# Changes to an antibody Fv against the toxin RelE

The target was the addiction module toxin RelE from Fusobacterium.

Target sequence: MFKDNVDEIELIIKYSKLVEKFFEKHLDIENQFLKNLEAFYIGKEKNIDIKKLKGTIIPQYRMRIGSYRVIFTVNKESIKVYSIYVEKAGSRGEIYKN

Starting Fv, numbered sequentially along each chain: VH: EVQLVESGGGLVQPGRSLRLSCAASGFSFEYYDMNWVRQAPGKGLEWVSGIYAFSGRISYADSVQGRFTISRDNGKNSLYLQMNSLRAEDTALYFCAKMLGFIYIARDKDVWGQGTMVTVSS VL: QSELTQPRSVSGSPGQSVTISCTGSSSNIGIGAFVHWYQQHPGKAPKLLISGNSERQSGVPDRFSGSKSGNTASLTISGLQAEDEADYYCQSRDRSLKVKVFGTGTDVTVL

Here is the predicted structure of the unmutated complex.
């Protein structure tokens, strides 16, 4: 996902308003999401449950944390600067209601 | 309410040791990088040391490398700075700070304590 | 010890603009680095104003703006007000040394 050396990049995480509200009520899920992002992108752990979602023009990813799902996109903002936009978070049944 | 409260400062002679503590409350301490920053009287800010949340990686300013040791106890929501072989130039107000790392949430705010004064003098 | 150079002081009259420079190297301000700006009033802890070169923190007036070009970051205060009288510091991460670095600090005076 990142082609640059992770020690040489800056990474900003942004939350949608819905995700902010969800994480305020589920701090343990937010903490696990952040830990898993670090392990996956910085530590290069292959056992983190992240899948790329099909059928989107802008690449979307889903991280599974127990019964919960976190939907996000990864954007290159400039040279060695990336952002992760967290669009949705919730239980499996809740996350796909749209 | 989000707070950082430093303690352990005081007047000490050169060559002696002090241990600073920082008690955190109102946020999930274990998930944030933590830092010590000092400010000598009438001088600017100097970053002293930091400890990463997840990797536990530690870094020090050259001026304190080998003399100071940063540590954290996530069970007690506490950050520490063991300061050995103190010198007159270590005299400063020491702040405990949650600062933005190279990975940060865009809406995160920094959090600073009010500082604890360390005076190293004969 | 800081490696980022700021002017010792700048001054302006109410309503004027002032700009504070922050000069470093390619390893700490250059391409891909984030520069943060802090305000510090006497006897107070520093307050983060601008993160990631240009993002204003919640509650920071829009007269504060940040930018970066080459190895120099800039903080501009437009429409200077009396309460803006304070010390200002830039801060970055040096990617070569893997440490945080503050600027030398700038005393802003409102005339």
């Amino acid at each position: 996902m990142f082609k640059d050396n992770v020690d040489e990049i800056e990474l900003i995480i942004k939350y949608s308003k819905l995700v902010e509200k969800f994480f305020e009520k589920h701090l343990d899920i937010e903490n696990q999401f952040l830990k898993n992002l670090e392990a996956f992108y910085i530590g290069k752990e292959k056992n983190i449950d992240i899948k790329k979602l099909k059928g989107t023009i802008i690449p979307q990813y889903r991280m599974r944390i127990g019964s919960y799902r976190v939907i996000f996109t990864v954007n290159k903002e400039s040279i060695k600067v990336y952002s992760i936009y967290v669009e949705k978070a919730g239980s499996r049944g809740e996350i796909y209601k749209n | 309410e989000v707070q950082l409260v430093e303690s352990g400062g005081g007047l000490v002679q050169p060559g002696r040791s002090l241990r600073l503590s920082c008690a955190a409350s109102g946020f999930s301490f274990e998930y944030y990088d933590m830092n010590w920053v000092r400010q000598a009287p009438g001088k600017g800010l100097e970053w002293v040391s930091g400890i990463y949340a997840f990797s536990g990686r530690i870094s020090y300013a050259d001026s304190v490398q080998g003399r100071f040791t940063i540590s954290r106890d996530n069970g007690k929501n506490s950050l520490y700075l063991q300061m050995n072989s103190l010198r007159a130039e270590d005299t400063a107000l020491y702040f405990c700070a949650k600062m933005l790392g190279f990975i940060y949430i865009a809406r995160d705010k920094d959090v600073w304590g009010q500082g604890t004064m360390v005076t190293v003098s004969s | 010890q800081s490696e980022l150079t700021q002017p010792r002081s700048v001054s302006g009259s109410p309503g004027q603009s002032v700009t504070i420079s922050c000069t470093g190297s390619s390893s700490n301000i250059g391409i891909g680095a984030f520069v943060h700006w802090y305000q510090q009033h006497p006897g107070k802890a520093p307050k983060l104003l601008i993160s990631g070169n240009s993002e204003r923190q919640s509650g920071v007036p829009d007269r504060f703006s940040g930018s970066k070009s080459g190895n120099t970051a800039s903080l501009t205060i437009s429409g200077l007000q009396a309460e803006d009288e304070a010390d200002y510091y830039c801060q970055s991460r040096d990617r070569s040394l893997k440490v945080k670095v503050f600027g030398t600090g700038t005393d802003v005076t409102v005339l």

All structures and effects on binding described here were computed by a prediction model, not measured in a laboratory.

## 1. Heavy R107K

The starting Fv served as the first reference. In its CDR-H3, heavy Arg107 lay against target Glu20 and formed a salt bridge with it. With lysine in its place, predicted binding was about the same. Lysine kept both interactions, suggesting that either long, positive side chain could serve here.

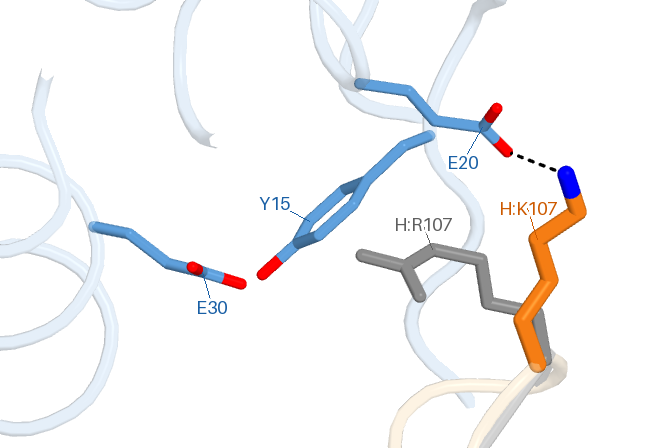
Heavy R107K, with the old side chain in gray, the new one in orange, and target Tyr15, Glu20 and Glu30 in blue. Here and below, any dashes link polar atoms that lie close in one sampled model; the description keeps to bonds found in a majority of the models.

## 2. Heavy Y104H

Heavy Tyr104 in CDR-H3 made backbone hydrogen bonds with the target strand at Leu11 and Ile13, and rested on target Ile12. Histidine left predicted binding essentially unchanged. The Ile12 contact disappeared and light Arg95 came near the like-charged target Lys80, but the backbone bonds survived. These probably mattered more than the identity of the ring.

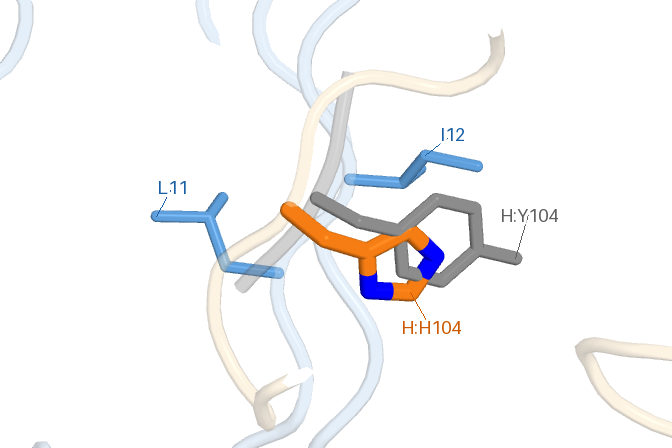
Heavy Y104H beside target Leu11 and Ile12.

## 3. Heavy S55H

Heavy Ser55 in CDR-H2 only grazed target Glu38. The histidine variant was a comparable predicted binder. Its larger side chain found no lasting partner, as might be expected at the rim of an interface.

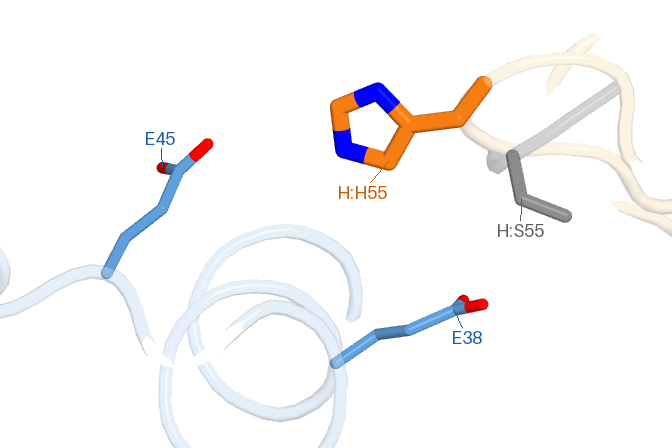
Heavy S55H with target Glu38 and Glu45.

## 4. Heavy F54E

The ring of heavy Phe54 in CDR-H2 lay across Leu34, Lys35 and Glu38 of a target helix. Changing it to glutamate made little difference to predicted binding. Glutamate still touched Lys35 and Glu38 but not Leu34, and heavy Arg107 ceased to rest against target Glu20. An aromatic ring appeared dispensable here.

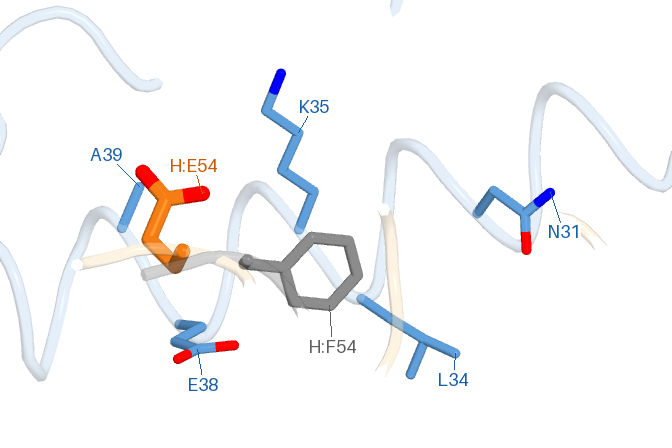
Heavy F54E near target Leu34, Lys35 and Glu38.

## 5. Heavy R57K

Heavy Arg57 in CDR-H2 formed a salt bridge with Asp7 in a target loop. Predicted binding held level with lysine. The new residue had no steady contact with the target, so that bridge had probably contributed little.

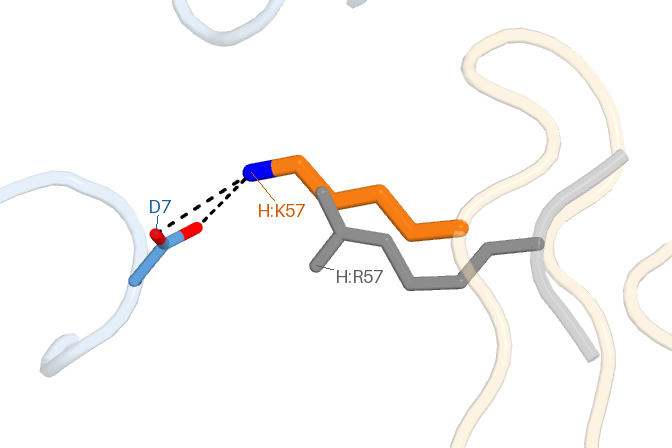
Heavy R57K with target Asp7.

## 6. Heavy S28P

In CDR-H1, heavy Ser28 made a glancing contact with target Leu27. Proline gave neither a better nor a poorer predicted binder. It did not engage the target, and this peripheral position seemed to tolerate its restricted backbone.

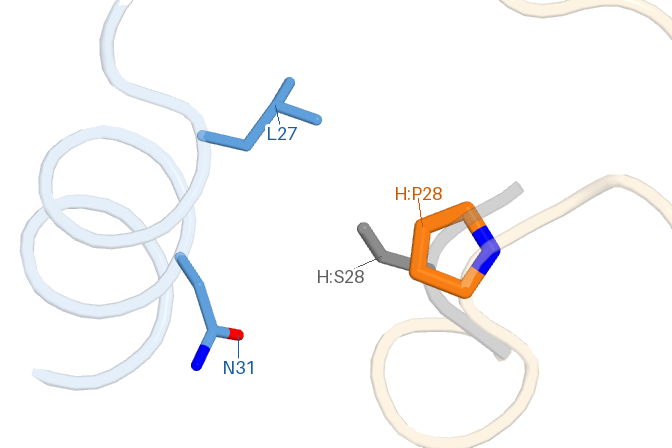
Heavy S28P with target Leu27 and Asn31.

## 7. Heavy S55P

Heavy Ser55, just within reach of target Glu38, was next changed to proline. Predicted binding stayed close to that of the reference. Proline had no stable contact itself, but heavy Ser28 gained a hydrogen bond to target Asn31, while heavy Tyr31 and Tyr52 met target Lys35 and Ile42, respectively. These additions brought no evident benefit.

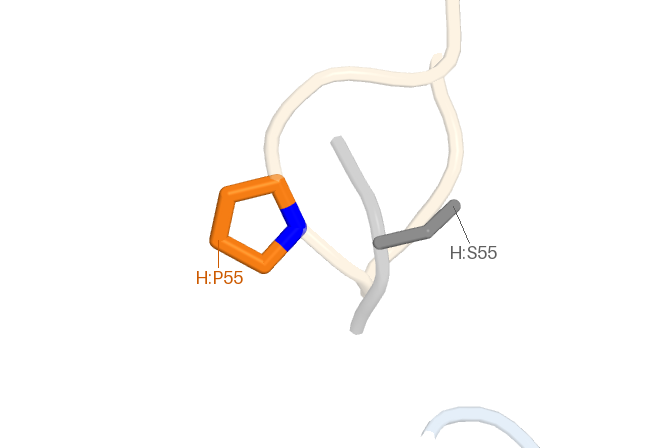
Heavy S55P, with the old binder laid onto the new pose and no target residue near enough to be drawn.

## 8. Heavy I103V

Heavy Ile103 in CDR-H3 sat against the hydrophobic target residues Leu11 and Ile42. Shortening it to valine had no clear effect on predicted binding. Valine lost Ile42 but retained Leu11, which was apparently sufficient.

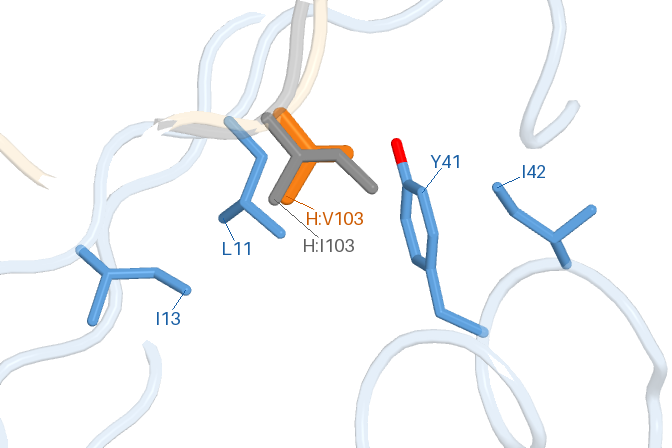
Heavy I103V among target Leu11, Ile13, Tyr41 and Ile42.

## 9. Heavy A106I

The backbone of heavy Ala106 in CDR-H3 was hydrogen-bonded to that of target Ile13. Isoleucine made the variant a poorer predicted binder, and the starting Fv remained the reference. The complex could not be modelled reliably, so no new contacts could be assigned. A bulky, branched side chain may not have fitted where the two backbones ran so close together.

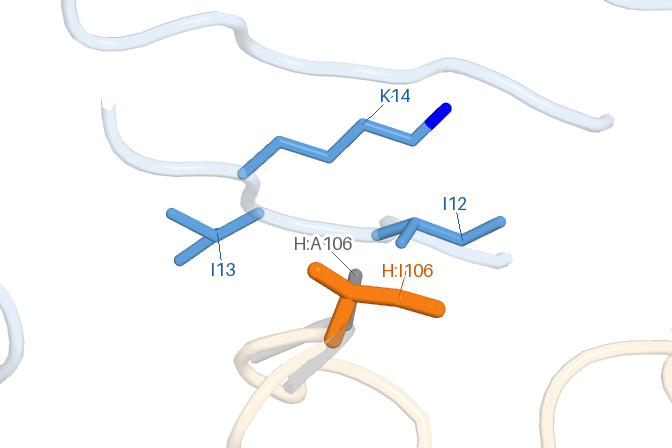
Heavy A106I with target Ile12, Ile13 and Lys14.

## 10. Heavy I105V

Heavy Ile105 in CDR-H3 touched Tyr15 on the target strand and Leu34 on the target helix. With valine, predicted binding was stronger, and this variant became the reference. Valine kept both contacts and also reached target Ile13, although heavy Arg107 drew away from target Glu20. Removing one carbon may have let the loop settle more comfortably while keeping the site nonpolar.

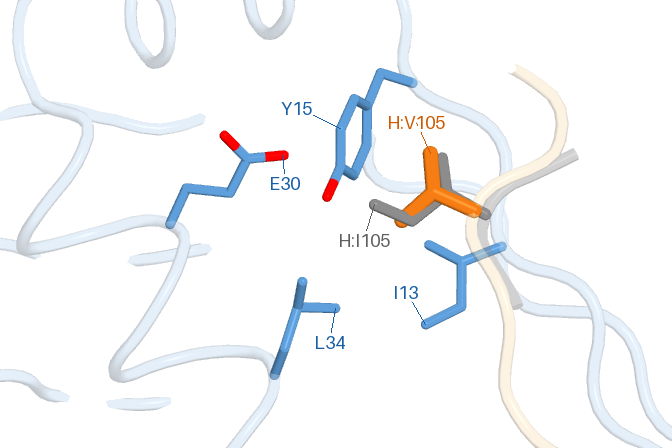
Heavy I105V among target Ile13, Tyr15, Glu30 and Leu34.

## 11. Heavy R107K

In the new reference, heavy Arg107 only brushed target Glu20. Changing it to lysine on this background left predicted binding much as it was. Lysine restored close contact and a salt bridge with Glu20, and heavy Tyr31 met target Lys35. The bridge therefore seemed to be worth little.

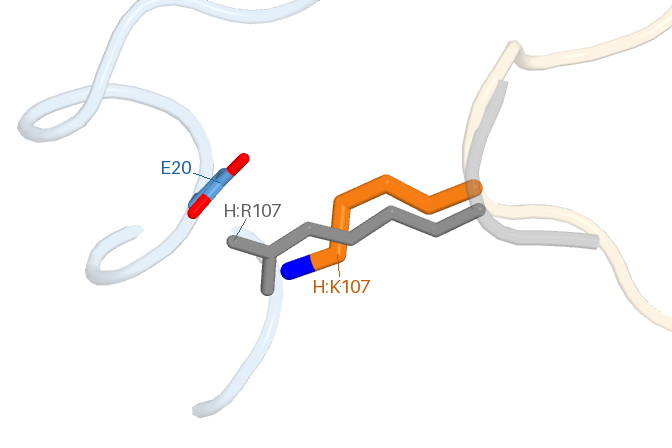
Heavy R107K beside target Glu20.

## 12. Heavy Y31N

Heavy Tyr31 in CDR-H1 leaned on Asn31 of the target helix. The asparagine variant was an equivalent predicted binder. It preserved the contact and added a hydrogen bond to the same residue. Such bonds often yield little because they replace bonds to water, which may have been the case here.

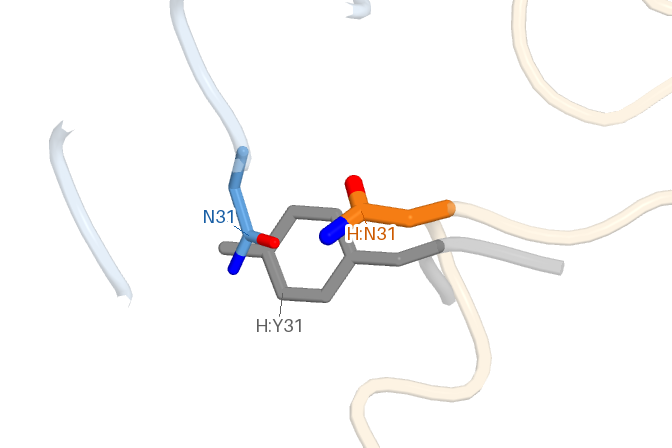
Heavy Y31N beside target Asn31.

## 13. Heavy F102R/light R95F

Heavy Phe102 in CDR-H3 touched target Val6 and shared a backbone hydrogen bond with target Leu11, while light Arg95 in CDR-L3 lay against target Glu8. Changing them to arginine and phenylalanine, respectively, produced a better predicted binder. Both changes joined heavy I105V in the reference.

Heavy Arg102 kept the backbone bond, touched target Ile42 and formed a salt bridge with target Glu38. Light Phe95 spread over target Glu8, Ile9, Glu10 and Lys80. In addition, light Ile31 met Lys80 and light Phe34 gained a backbone hydrogen bond with Glu10. Arginine plausibly suited the acidic surroundings and the ring offered a broad packing surface, but neither change was tested alone, so the credit could not be divided.

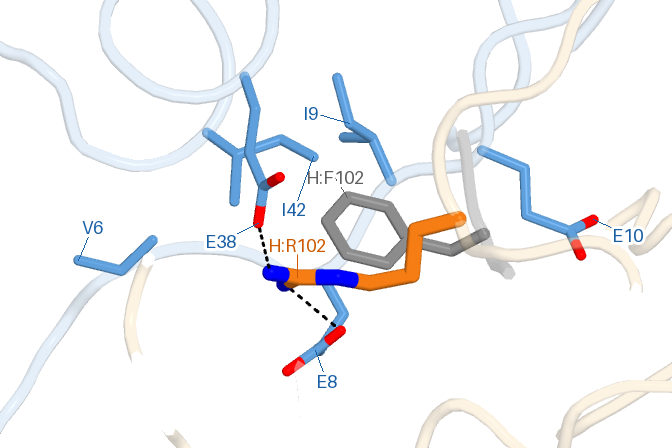
Heavy F102R with target Val6, Glu8, Glu38 and Ile42 among the surrounding residues.

## 14. Heavy Y31F/R107K

Heavy Tyr31 rested on target Asn31, and heavy Arg107 was again bridged to target Glu20 in this reference. With phenylalanine and lysine at these positions, predicted binding hardly moved. Heavy Phe31 kept its contact without the hydroxyl group, while heavy Lys107 left Glu20 for target Tyr15. Neither the hydroxyl nor the bridge appeared essential, although opposing effects could have cancelled.

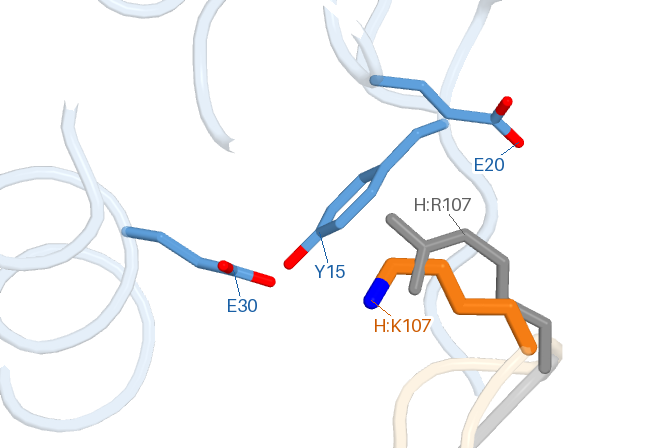
Heavy R107K with target Tyr15, Glu20 and Glu30.

## 15. Heavy V105T

Heavy Val105, in contact with target Tyr15 and Leu34, was changed to threonine, which has a similar shape. Predicted binding was weaker, so valine was retained. Threonine touched both residues as well as target Ile13. However, heavy Ala106 lost its packing with target Ile12 and Lys14, and heavy Arg107 switched its salt bridge from target Glu20 to Glu30. Placing a hydroxyl among hydrophobic neighbors was a likely cost. Taken with isoleucine and valine, this result suggested a preference for a side chain both compact and nonpolar.

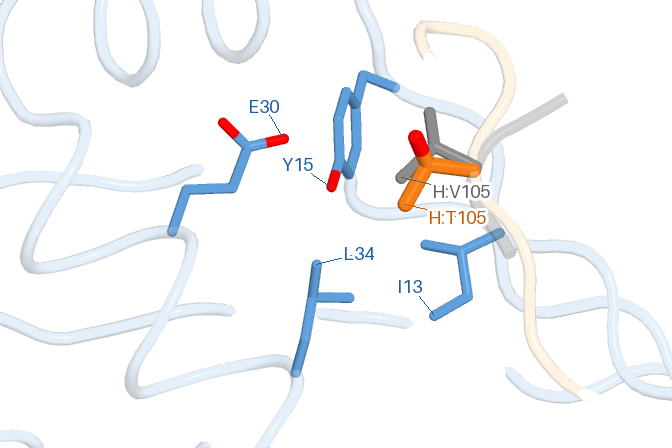
Heavy V105T among target Ile13, Tyr15, Glu30 and Leu34.

## 16. Light E55A

Light Glu55 in CDR-L2 had only marginal contact with target Lys14. Trimming it to alanine gave similar predicted binding. Alanine made no persistent contact, suggesting that the interface depended little on this pair of charges.

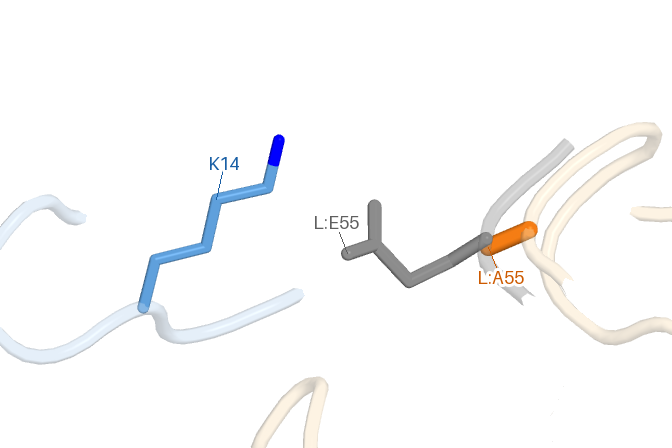
Light E55A with target Lys14.

## 17. Heavy Y52E

Heavy Tyr52 in CDR-H2 scarcely reached target Glu38. The glutamate variant was a better predicted binder and replaced the reference. Heavy Glu52 sat near the like-charged Glu38, heavy Arg102 lost its bridge to that residue, and heavy Arg57 gained one to target Glu8. The local contacts did not explain the gain, although a wider rearrangement of charged side chains may have contributed.

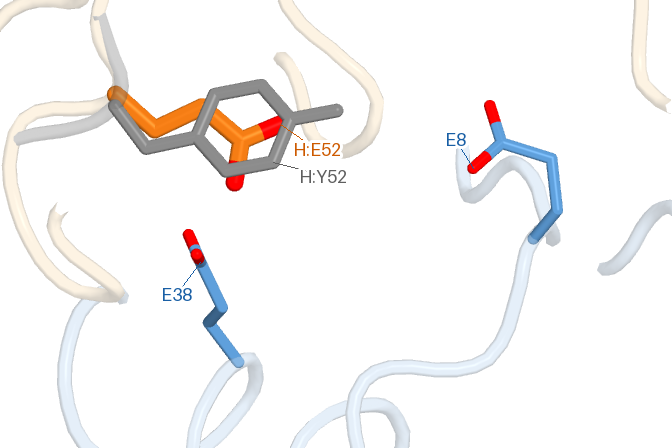
Heavy Y52E with target Glu8 and Glu38.

## 18. Light I31W

Light Ile31 in CDR-L1 made a backbone hydrogen bond with target Ser78 and lay against target Lys80. Tryptophan did not appreciably alter predicted binding and was not carried forward. It kept both interactions and added target Ile79, so there seemed to be room for a large ring but little reward for it.

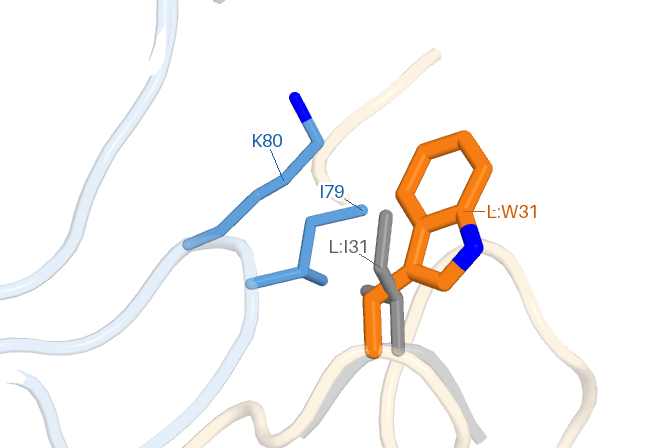
Light I31W beside target Ile79 and Lys80.

## The final design and the target's preferences

The best design was variant 17, which carried heavy Y52E/F102R/I105V and light R95F. It was a far better predicted binder than the starting Fv, and its interface was modelled with confidence.

Final sequence: VH: EVQLVESGGGLVQPGRSLRLSCAASGFSFEYYDMNWVRQAPGKGLEWVSGIEAFSGRISYADSVQGRFTISRDNGKNSLYLQMNSLRAEDTALYFCAKMLGRIYVARDKDVWGQGTMVTVSS VL: QSELTQPRSVSGSPGQSVTISCTGSSSNIGIGAFVHWYQQHPGKAPKLLISGNSERQSGVPDRFSGSKSGNTASLTISGLQAEDEADYYCQSRDFSLKVKVFGTGTDVTVL

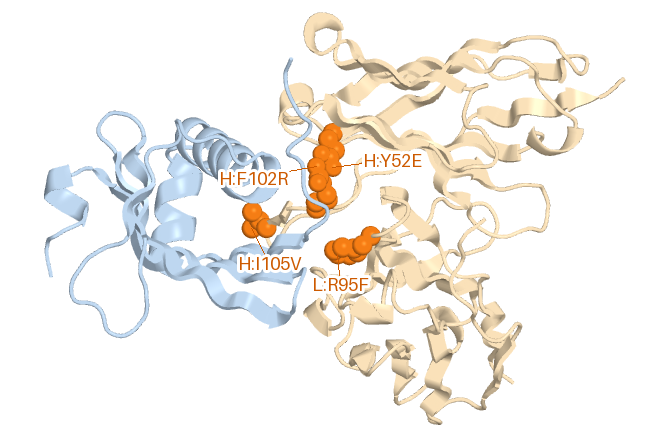
The whole final complex, with the target in pale blue, the binder in pale orange and the side chains that differ from the start as orange spheres.

The predictions favored a CDR-H3 paired with the target strand, in which heavy residues 102, 104 and 106 made backbone hydrogen bonds to target Leu11 and Ile13. The clearest side-chain preferences lay here: small alanine over isoleucine at heavy 106, and compact, nonpolar valine at heavy 105, facing target Tyr15 and Leu34. Heavy 103 accepted isoleucine or valine, and heavy 104 tyrosine or histidine.

Around this core, the predictions favored heavy Arg102 together with aromatic light Phe95, and, for less clear reasons, glutamate at heavy 52. In the final model, heavy Arg57, heavy Arg102 and light Arg93 all formed salt bridges with target Glu8, while light Phe34 covered target Glu10, Ile12 and Val81. Heavy 28, 31, 54, 55, 57 and 107 and light 31 and 55 tolerated the changes tried, and an added contact alone was a poor guide to stronger predicted binding. The features to avoid were branched bulk at heavy 106 and either extra length or a polar group at heavy 105.